# Substitutions in a nanobody modelled against a CRP-like protein

The surface this nanobody covers is made up of helices, strands and loops, and mixes charged with nonpolar side chains. It belongs to a CRP-like cAMP-binding protein from Arcticibacter, and the sequence used may be a single domain. All structures and binding changes described here are computational predictions, and none has been confirmed by measurement.

Target sequence: MRNHPLIQKLSEFGNLSDEVIAQILDALKLIELPKEKVVLREGFTNRNIYFLETGIVRRYNISQVGHQKTTGFIPNCTFFTDLDSFERRKASNSTFNTETSCVIYSLDYFKLKALLDANSSLRELVTIVKEHYSRRYIQTKDFLATEPIEKRVKMLVDELPMVMDTCRKRDIVSYLRTNSQTYNFTLKNLLQSGKK

Starting nanobody sequence: QVQLQESGGGLVQAGDSLRLSCAASGRTDSIDVMGWFRQAPGKEREFVAASFSGSIYRDSVKGRFTISRNNAKNTVYLQMNSLKPEDTAVYYCVALTDTDYVDIDYYSDALYWGQGTQVTVSS

The predicted pose of the binder on its target:
């Protein structure tokens, strides 16, 4: 019960009783997806919070001319959703796609609402988790918008090495807000500097 | 489509008991959760209890209310003991159908509401 990866992640933010843990696990739905499956599509109302146990999920928007603009990569043991869509019951601004085979747990909006209404300790914990993920999202967005390419590539190497090994370069350069030529040159220089 | 029919509401004295029932009909094969919400006059609708594989209760009703479910009959029951005037409300049955991931372009839960049954607890 306490060995479940989702529970281990939640426990980083606070304590949960065995009763609450059992209720959370009972409310989860296991979803196993192959590579290249859409989990949540832009324009549709999001009814779930997701937890990625294994795999990589990519978040992107569609530009006016139909091109994908990558806004995030979700690694193992990470919650993800379009939180604004989930909480406001409105169409999602983003698409979430599997980049590998994935093991995902989903939690429906109404099941979560029932859990929170029944457990004030879980309500407090979920508030902390939401603040953490929202802060990380804003910080990453600001970082990608303002920092030089050398720092952006270093962040990818340090924090998302699995993305470099697995995901398409076109999506990586979209995420870093650069192009393949600049990315390749910057990465080569970074790796050569690390050898010294 | 799911239709929900509540029964068992009424007028009782504080300390009395009532048992609400809610039967689901229509496409009931995918019902995941059945439960109860209530709405007092001038207040927002609030969660009372839900049953999926376990039971979950609002703190103010824990120990007084018991939810139970007969999956074969697609019926949920709410046994309400030690009723208080603040329990006075319209009680709504709710059913949540399971979202099957088979169609990835259609990611929605279907939430169905009953018509409501009035529970009035006089002091």
């Amino acid at each position: 019960m306490r060995n479940h990866p989702l529970i281990q992640k939640l426990s980083e933010f606070g304590n949960l009783s065995d009763e609450v843990i059992a209720q959370i696990l009972d409310a989860l739905k296991l979803i196993e997806l192959p590579k290249e499956k859409v989990v949540l599509r832009e324009g549709f109302t999001n009814r779930n919070i997701y937890f990625l146990e294994t795999g990589i999920v990519r978040r992107y928007n569609i530009s006016q001319v139909g091109h994908q603009k990558t806004t995030g990569f979700i690694p193992n043991c990470t919650f993800f959703t379009d939180l604004d869509s989930f909480e406001r019951r409105k169409a999602s601004n983003s698409t979430f796609n599997t980049e590998t085979s994935c093991v995902i747990y989903s939690l429906d909006y109404f099941k979560l609402k029932a859990l929170l209404d029944a457990n004030s300790s879980l309500r407090e914990l979920v508030t902390i988790v939401k603040e953490h993920y929202s802060r990380r999202y804003i910080q990453t967005k600001d970082f990608l918008a303002t920092e030089p390419i050398e720092k952006r590539v270093k962040m990818l190497v340090d924090e998302l090495p699995m993305v470099m090994d697995t995901c398409r370069k076109r999506d990586i350069v979209s995420y870093l807000r650069t192009n393949s030529q600049t990315y390749n040159f910057t990465l080569k220089n970074l790796l050569q500097s690390g050898k010294k | 489509q799911v239709q929900l029919q509540e029964s068992g509401g009424g007028l009782v004295q504080a300390g009395d008991s009532l048992r609400l029932s809610c039967a689901a009909s229509g496409r009931t094969d995918s019902i995941d959760v059945m439960g109860w919400f209530r709405q007092a006059p001038g207040k927002e609708r609030e969660f009372v209890a839900a049953s999926f594989s376990g039971s979950i209760y609002r703190d103010s009703v824990k120990g007084r209310f018991t939810i139970s479910r007969n999956n074969a009959k697609n019926t949920v029951y709410l046994q309400m003991n030690s009723l208080k005037p603040e329990d006075t409300a319209v009680y709504y049955c709710v059913a949540l159908t399971d979202t099957d991931y088979v169609d990835i372009d259609y990611y929605s839960d279907a939430l169905y509401w009953g018509q409501g049954t009035q529970v009035t607890v006089s002091s």

Numbering is sequential along each chain and follows no antibody scheme. Each trial makes its substitutions in the running best, initially the starting nanobody, which has no reliably modelled pose.

## Trial 1. Tyrosine 57 to methionine

The predicted affinity of the tyrosine 57 to methionine variant, set against the running best, comes out behind. This CDR2 substitution replaces an aromatic ring with a flexible side chain. Neither design docks convincingly, so contacts cannot explain the decline, and the starting design stays.

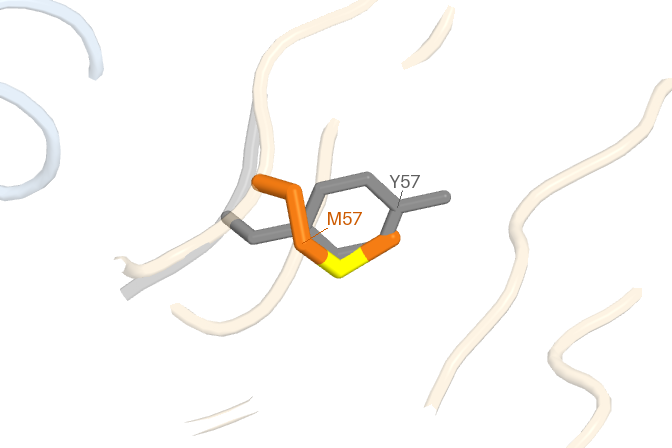
Tyrosine 57 to methionine, with no target residue near enough to draw; close-ups show old side chains in gray, new ones in orange and target residues in blue. In every panel, a dashed line is a polar contact in that particular model; the discussion ignores those that don't recur across predictions.

## Trial 2. Leucine 111 to aspartate

The binder with leucine 111 to aspartate is predicted to underperform the running best. A nonpolar CDR3 residue becomes charged, but the pose remains uncertain and offers no explanation. The substitution is dropped.

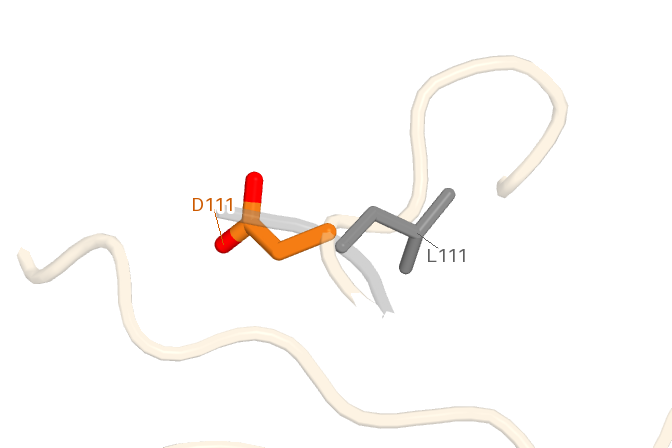
Leucine 111 to aspartate, with no target residue within drawing range.

## Trial 3. Serine 55 to glycine and serine 108 to alanine

Changing serine 55 to glycine in CDR2 and serine 108 to alanine in CDR3 greatly helps predicted binding. A pose now emerges, although neither new residue touches the target consistently. An effect on loop shape is possible, but neither substitution can be credited alone. Both enter the running best.

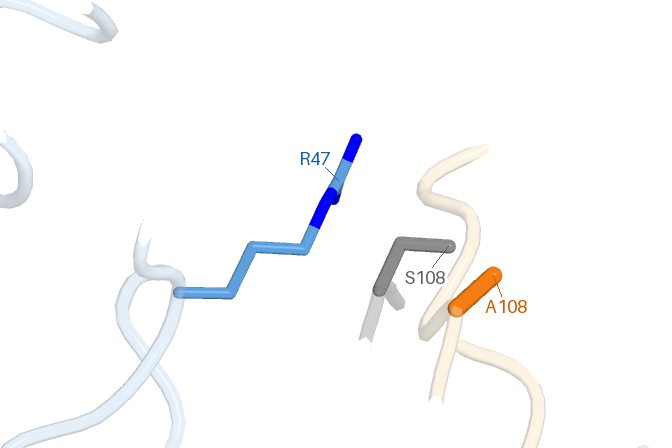
Serine 108 to alanine, beside target Arg47.

## Trial 4. Serine 53 to tyrosine and alanine 110 to glutamate

With serine 53 to tyrosine and alanine 110 to glutamate, predicted binding is enhanced, and both are carried forward. In CDR2, Ser53 lies against target Gln23 and Asp26, its backbone hydrogen-bonding to Asp26. Tyrosine keeps these contacts, extends along the helix to Ala22 and Glu19, and hydrogen-bonds to Glu19. Position 110, in CDR3, only grazes target Arg47 before and after.

Meanwhile, target Lys29 trades a salt bridge with binder Asp32 for a backbone hydrogen bond from binder Thr99. The broader reach of tyrosine plausibly explains the gain, though it is not tested alone.

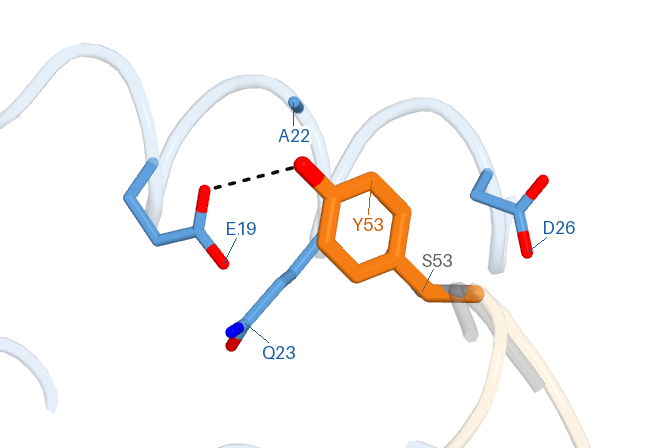
Serine 53 to tyrosine, with target Glu19, Ala22, Gln23 and Asp26.

## Trial 5. Tyrosine 57 to methionine

The predicted affinity of the tyrosine 57 to methionine variant comes out ahead this time, making it the running best. Either side chain merely brushes target Asp117 and Ala118. However, binder Arg58 gains a salt bridge to Asp117, binder Asp59 forms a backbone-to-backbone hydrogen bond with it, and binder Asp109 pairs with target Lys29.

The benefit therefore seems indirect, perhaps from neighbors settling closer to the target. The contrast with trial 1 shows that a substitution's effect can depend on the surrounding design.

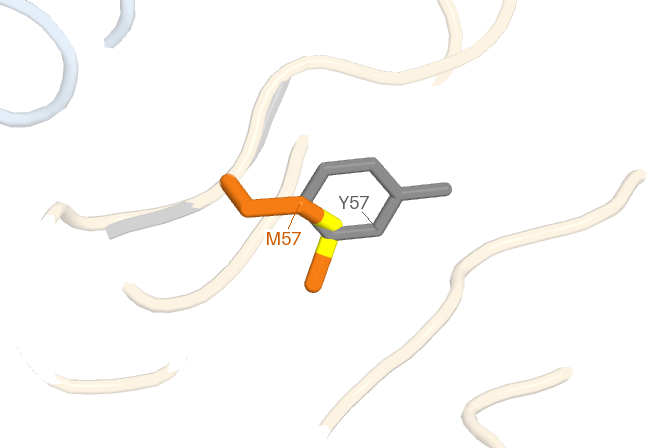
Tyrosine 57 to methionine, with no target residue close enough to show.

## Trial 6. Tyrosine 53 to arginine and aspartate 59 to alanine

The binder with tyrosine 53 to arginine and aspartate 59 to alanine is predicted to underperform the running best by far, and is discarded. No dependable pose remains. In the running best, Tyr53 covers the target helix around Gln23, while Asp59 rests on target Ala118 and forms a salt bridge with Arg123. Alanine cannot make that bridge, and arginine may fit the helix less well than a ring despite the nearby acids. Either loss could be responsible.

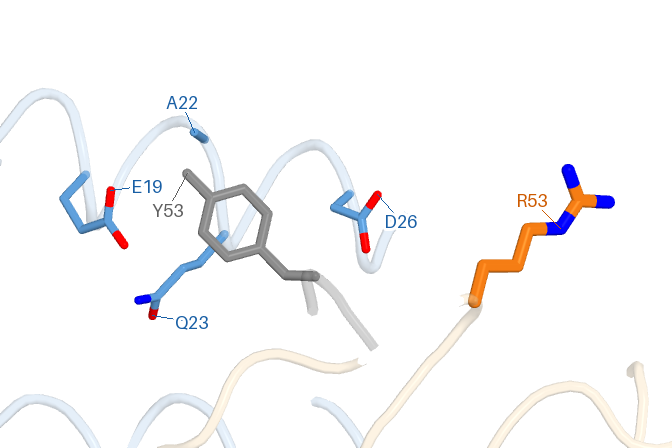
Tyrosine 53 to arginine, overlaid on the earlier pose, with target Glu19, Ala22, Gln23 and Asp26.

## Trial 7. Phenylalanine 52 to glycine and aspartate 98 to threonine

Changing phenylalanine 52 to glycine and aspartate 98 to threonine severely hurts predicted binding, so neither is kept. The variant has no credible placement. Phe52 of CDR2 ordinarily nestles among target Ala27, Lys111, Ala114 and Leu115, and Asp98 of CDR3 forms a salt bridge with target Lys29. Glycine would vacate a largely nonpolar patch and threonine removes the charge, so both may contribute.

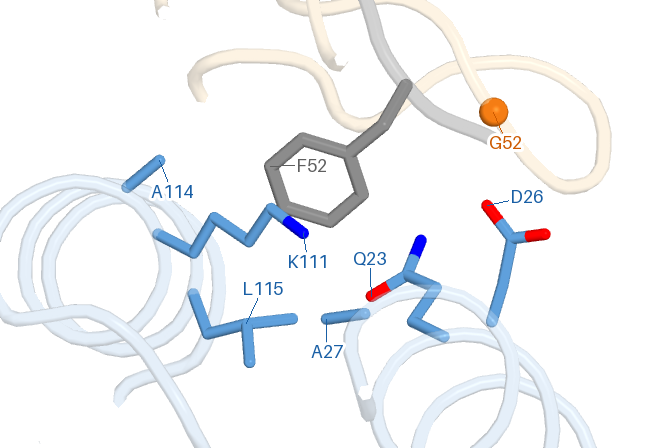
Phenylalanine 52 to glycine, with target Ala27, Lys111, Ala114 and Leu115.

## Trial 8. Serine 30 to arginine and isoleucine 56 to leucine

With serine 30 to arginine and isoleucine 56 to leucine, predicted binding is diminished, and the running best stands. Position 30, in CDR1, makes no lasting contact either way. In CDR2, leucine preserves the packing of Ile56 against target Gln23 and Ala114 and also reaches Leu115. The contacts do not explain the decline.

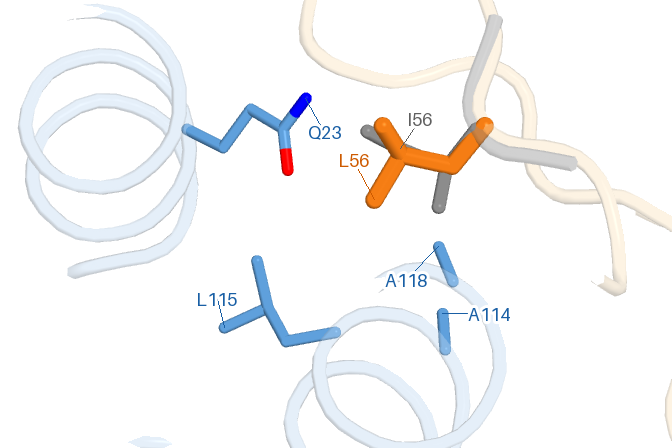
Isoleucine 56 to leucine, with target Gln23, Ala114, Leu115 and Ala118.

## Trial 9. Aspartate 29 to serine and tyrosine 53 to glycine

The predicted affinity of the variant with aspartate 29 to serine and tyrosine 53 to glycine comes out behind, and it is set aside. Binder position 29, in CDR1, never holds a steady contact. Gly53 retains the backbone hydrogen bond to target Asp26 but loses every contact made by the ring, and binder Asp109 releases target Lys29. This fits a useful role for Tyr53, without isolating it.

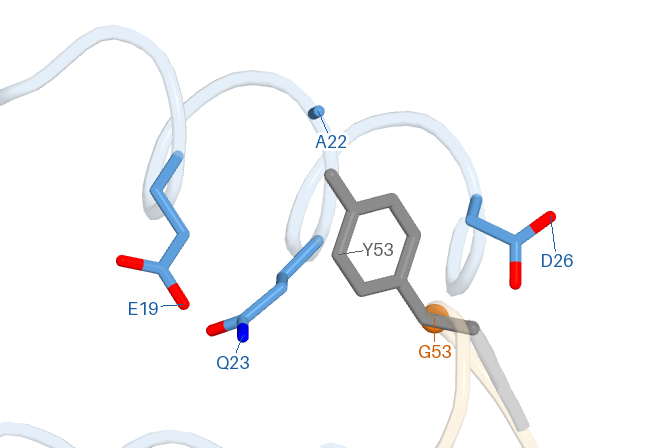
Tyrosine 53 to glycine, with target Glu19, Ala22, Gln23 and Asp26.

## Trial 10. Aspartate 98 to glutamate and threonine 99 to tyrosine

The binder with aspartate 98 to glutamate and threonine 99 to tyrosine roughly matches the running best in predicted binding and does not replace it. Glu98 keeps the salt bridge to target Lys29, though not the packing. Thr99 skims that lysine, whereas Tyr99 skims target Asn48 and Tyr50. Binder Asp32 takes over the Lys29 bridge from Asp109, suggesting that this lysine accepts various acidic partners.

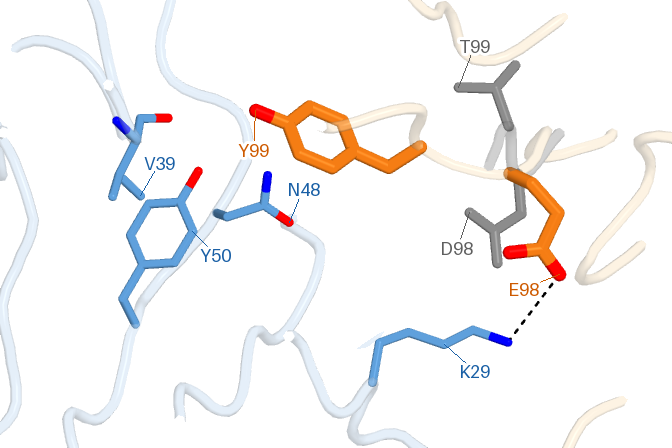
Aspartate 98 to glutamate and threonine 99 to tyrosine, with target Lys29, Val39, Asn48 and Tyr50.

## Trial 11. Phenylalanine 52 to aspartate and isoleucine 56 to leucine

Changing phenylalanine 52 to aspartate and isoleucine 56 to leucine sharply hurts predicted binding, and both are dropped. The pose becomes unreliable. Because Leu56 is compatible with docking in trial 8, suspicion falls mainly on Asp52, which would bury a charge where the ring meets target Ala27, Ala114 and Leu115.

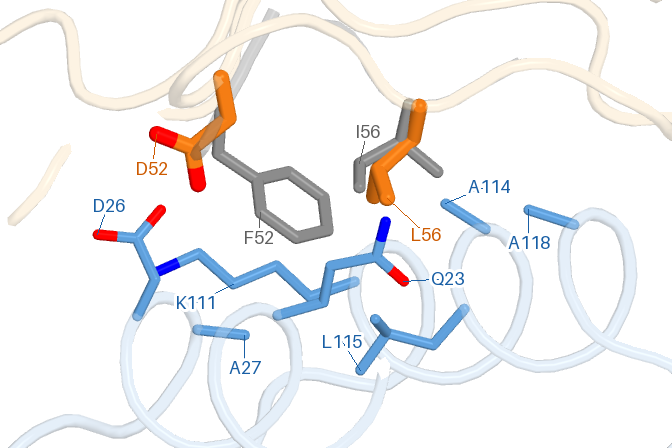
Phenylalanine 52 to aspartate and isoleucine 56 to leucine, with target Gln23, Ala27, Lys111, Ala114 and Leu115.

## Trial 12. Tyrosine 107 to aspartate

With tyrosine 107 to aspartate, predicted binding is essentially preserved, and the running best stays. This CDR3 tyrosine has no persistent contact, and aspartate only glances off target Phe44, Thr45 and Arg47. A peripheral location probably explains why such different side chains are tolerated.

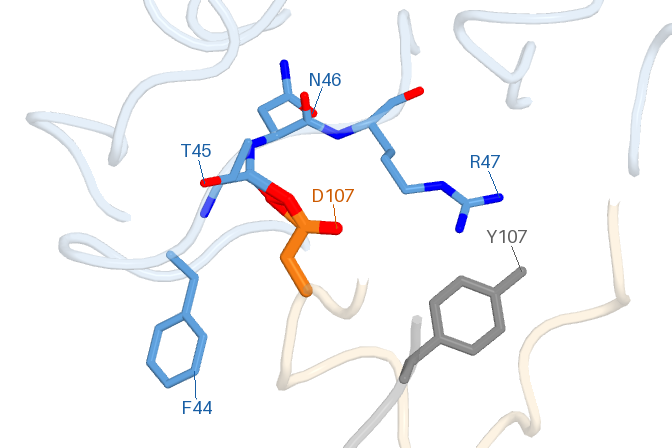
Tyrosine 107 to aspartate, with target Phe44, Thr45, Asn46 and Arg47.

## Trial 13. Isoleucine 104 to leucine

The predicted affinity of the isoleucine 104 to leucine variant comes out about even, and it is not adopted. Ile104 of CDR3 leans on target Val38, while leucine makes no steady contact. That packing therefore appears to contribute little.

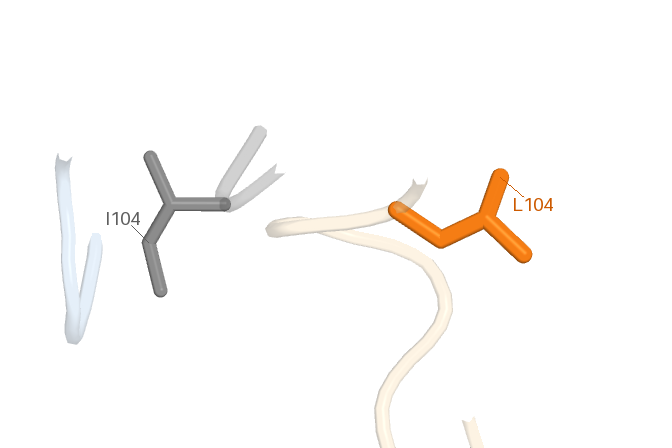
Isoleucine 104 to leucine, with no target residue near enough to appear.

## Trial 14. Phenylalanine 52 to tyrosine and tyrosine 101 to glutamine

The binder with phenylalanine 52 to tyrosine and tyrosine 101 to glutamine is predicted to fall far short of the running best, which is retained. Tyr52 still meets target Ala27 and Leu115 but loses Lys111 and Ala114, and neighboring Tyr53 lets go of target Glu19. The added hydroxyl may fit poorly in this nonpolar patch.

In CDR3, Tyr101 packs against target Leu33 and hydrogen-bonds to the Val38 backbone, whereas Gln101 only rests on target Ile31. Both sites deteriorate, so their shares cannot be separated.

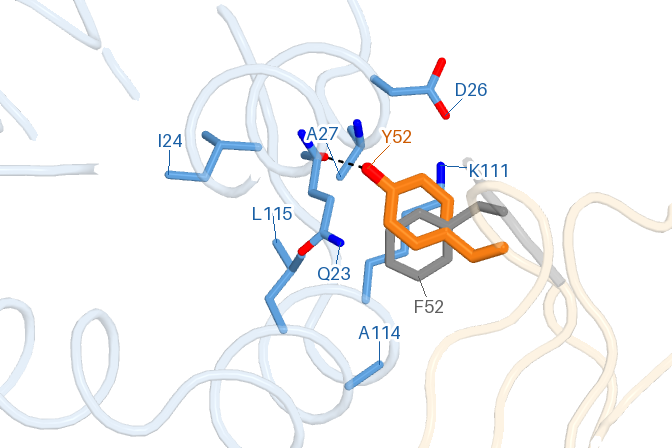
Phenylalanine 52 to tyrosine, with target Ala27, Lys111, Ala114 and Leu115.

## Trial 15. Isoleucine 56 to lysine and leucine 111 to tryptophan

Changing isoleucine 56 to lysine and leucine 111 to tryptophan badly hurts predicted binding, and neither is carried forward. No trustworthy pose is found. Lysine would bring a charge to the spot where Ile56 meets target Gln23 and Ala114, while tryptophan may be too bulky where binder Leu111 meets target Phe110. Either could unseat the binder.

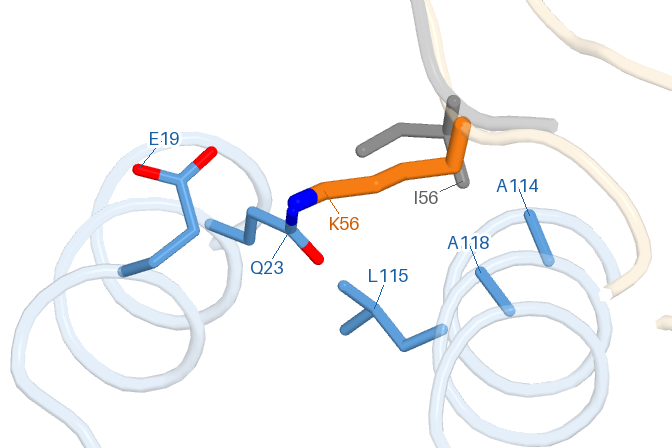
Isoleucine 56 to lysine, overlaid on the earlier pose, with target Gln23, Ala114 and Leu115.

## Trial 16. Leucine 96 to glycine and isoleucine 104 to asparagine

With leucine 96 to glycine and isoleucine 104 to asparagine, predicted binding is diminished, and the pair is dropped. Leu96 of CDR3 packs against target Asp108, Phe110 and Lys111, all of which glycine loses. Asn104 exchanges packing on target Val38 for a backbone hydrogen bond to it and contact with Lys37.

Binder Val33 and Tyr106 gain packing on target Lys111 and Ile31 respectively, but binder Asp32 approaches the like-charged target Asp108. Given trial 13, losing Leu96 is the likelier cause.

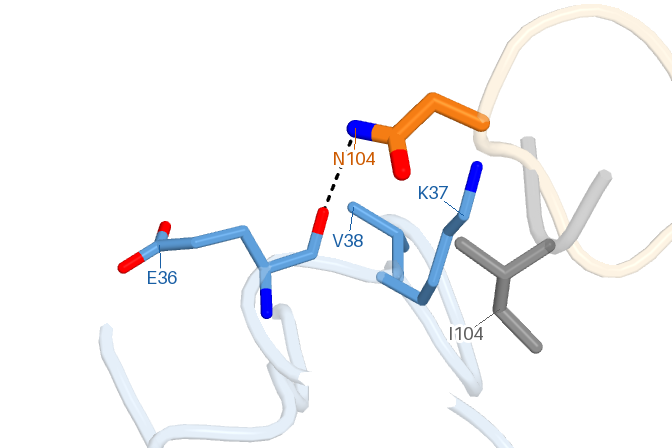
Isoleucine 104 to asparagine, with target Glu36, Lys37 and Val38.

## Trial 17. Arginine 58 to histidine and isoleucine 104 to tyrosine

The predicted affinity of the variant with arginine 58 to histidine and isoleucine 104 to tyrosine comes out far behind, and the running best is unchanged. The pose is no longer dependable. Histidine, shorter and mostly neutral, is unlikely to maintain the CDR2 salt bridge from Arg58 to target Asp117. Tyrosine might also crowd target Val38, so the cause remains open.

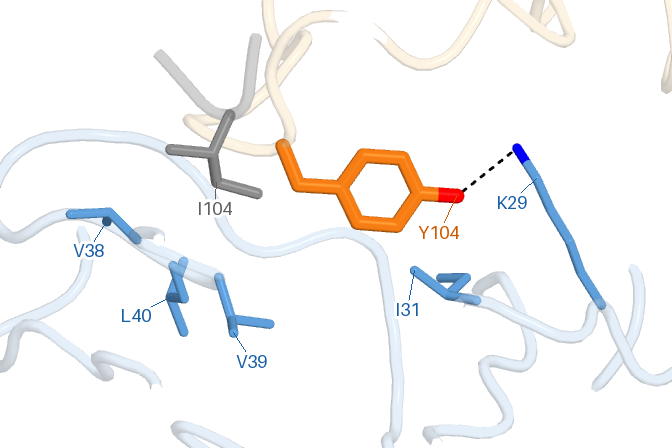
Isoleucine 104 to tyrosine, with target Ile31, Val38, Val39 and Leu40.

## The overall best design

The design from trial 5 is the best overall, with a confidently modelled interface and far better predicted binding than the start. It carries Tyr53, Gly55, Met57, Ala108 and Glu110.

Final nanobody sequence: QVQLQESGGGLVQAGDSLRLSCAASGRTDSIDVMGWFRQAPGKEREFVAASFYGGIMRDSVKGRFTISRNNAKNTVYLQMNSLKPEDTAVYYCVALTDTDYVDIDYYADELYWGQGTQVTVSS

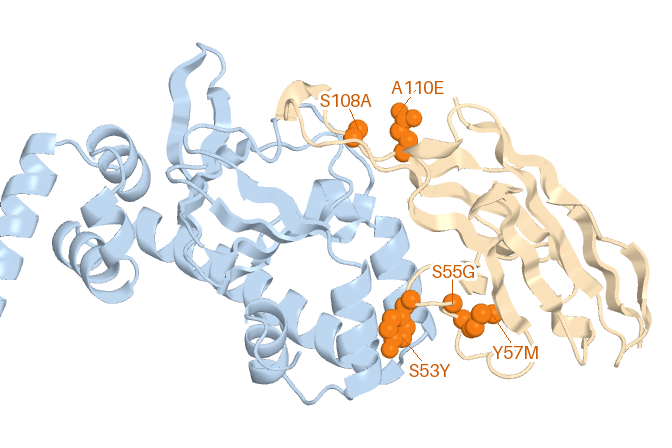
The final complex, with the target in pale blue, the binder in pale orange and side chains that differ from the start as orange spheres.

## What the predictions favor against this target

The predictions favor a nonpolar center. Target Phe110 is surrounded by binder Val33, Phe37, Phe47, Ala50, Val94, Leu96 and Leu111, most of them never varied. Beside it, binder Phe52 and Ile56 meet target Ala114, Tyr53 lies along the helix from Glu19 to Asp26, and Tyr101 reaches Leu33 and Val38.

Around this center, they favor complementary charges: binder Arg58 for target Asp117, Asp59 for Arg123, Asp32 for Lys111, and acidic residues at 98 and 109 for Lys29. Binder position 107 tolerates aspartate and 104 tolerates leucine, while Gly55, Met57 and Ala108 are worth retaining despite little direct contact.

The cautions come mostly from paired substitutions and remain inferences. The predictions argue against replacing binder Phe52, even with tyrosine, removing the rings at 53 and 101, placing a charge at 56, shrinking Leu96, enlarging Leu111, or neutralizing the salt-bridge partners at 58, 59 and 98.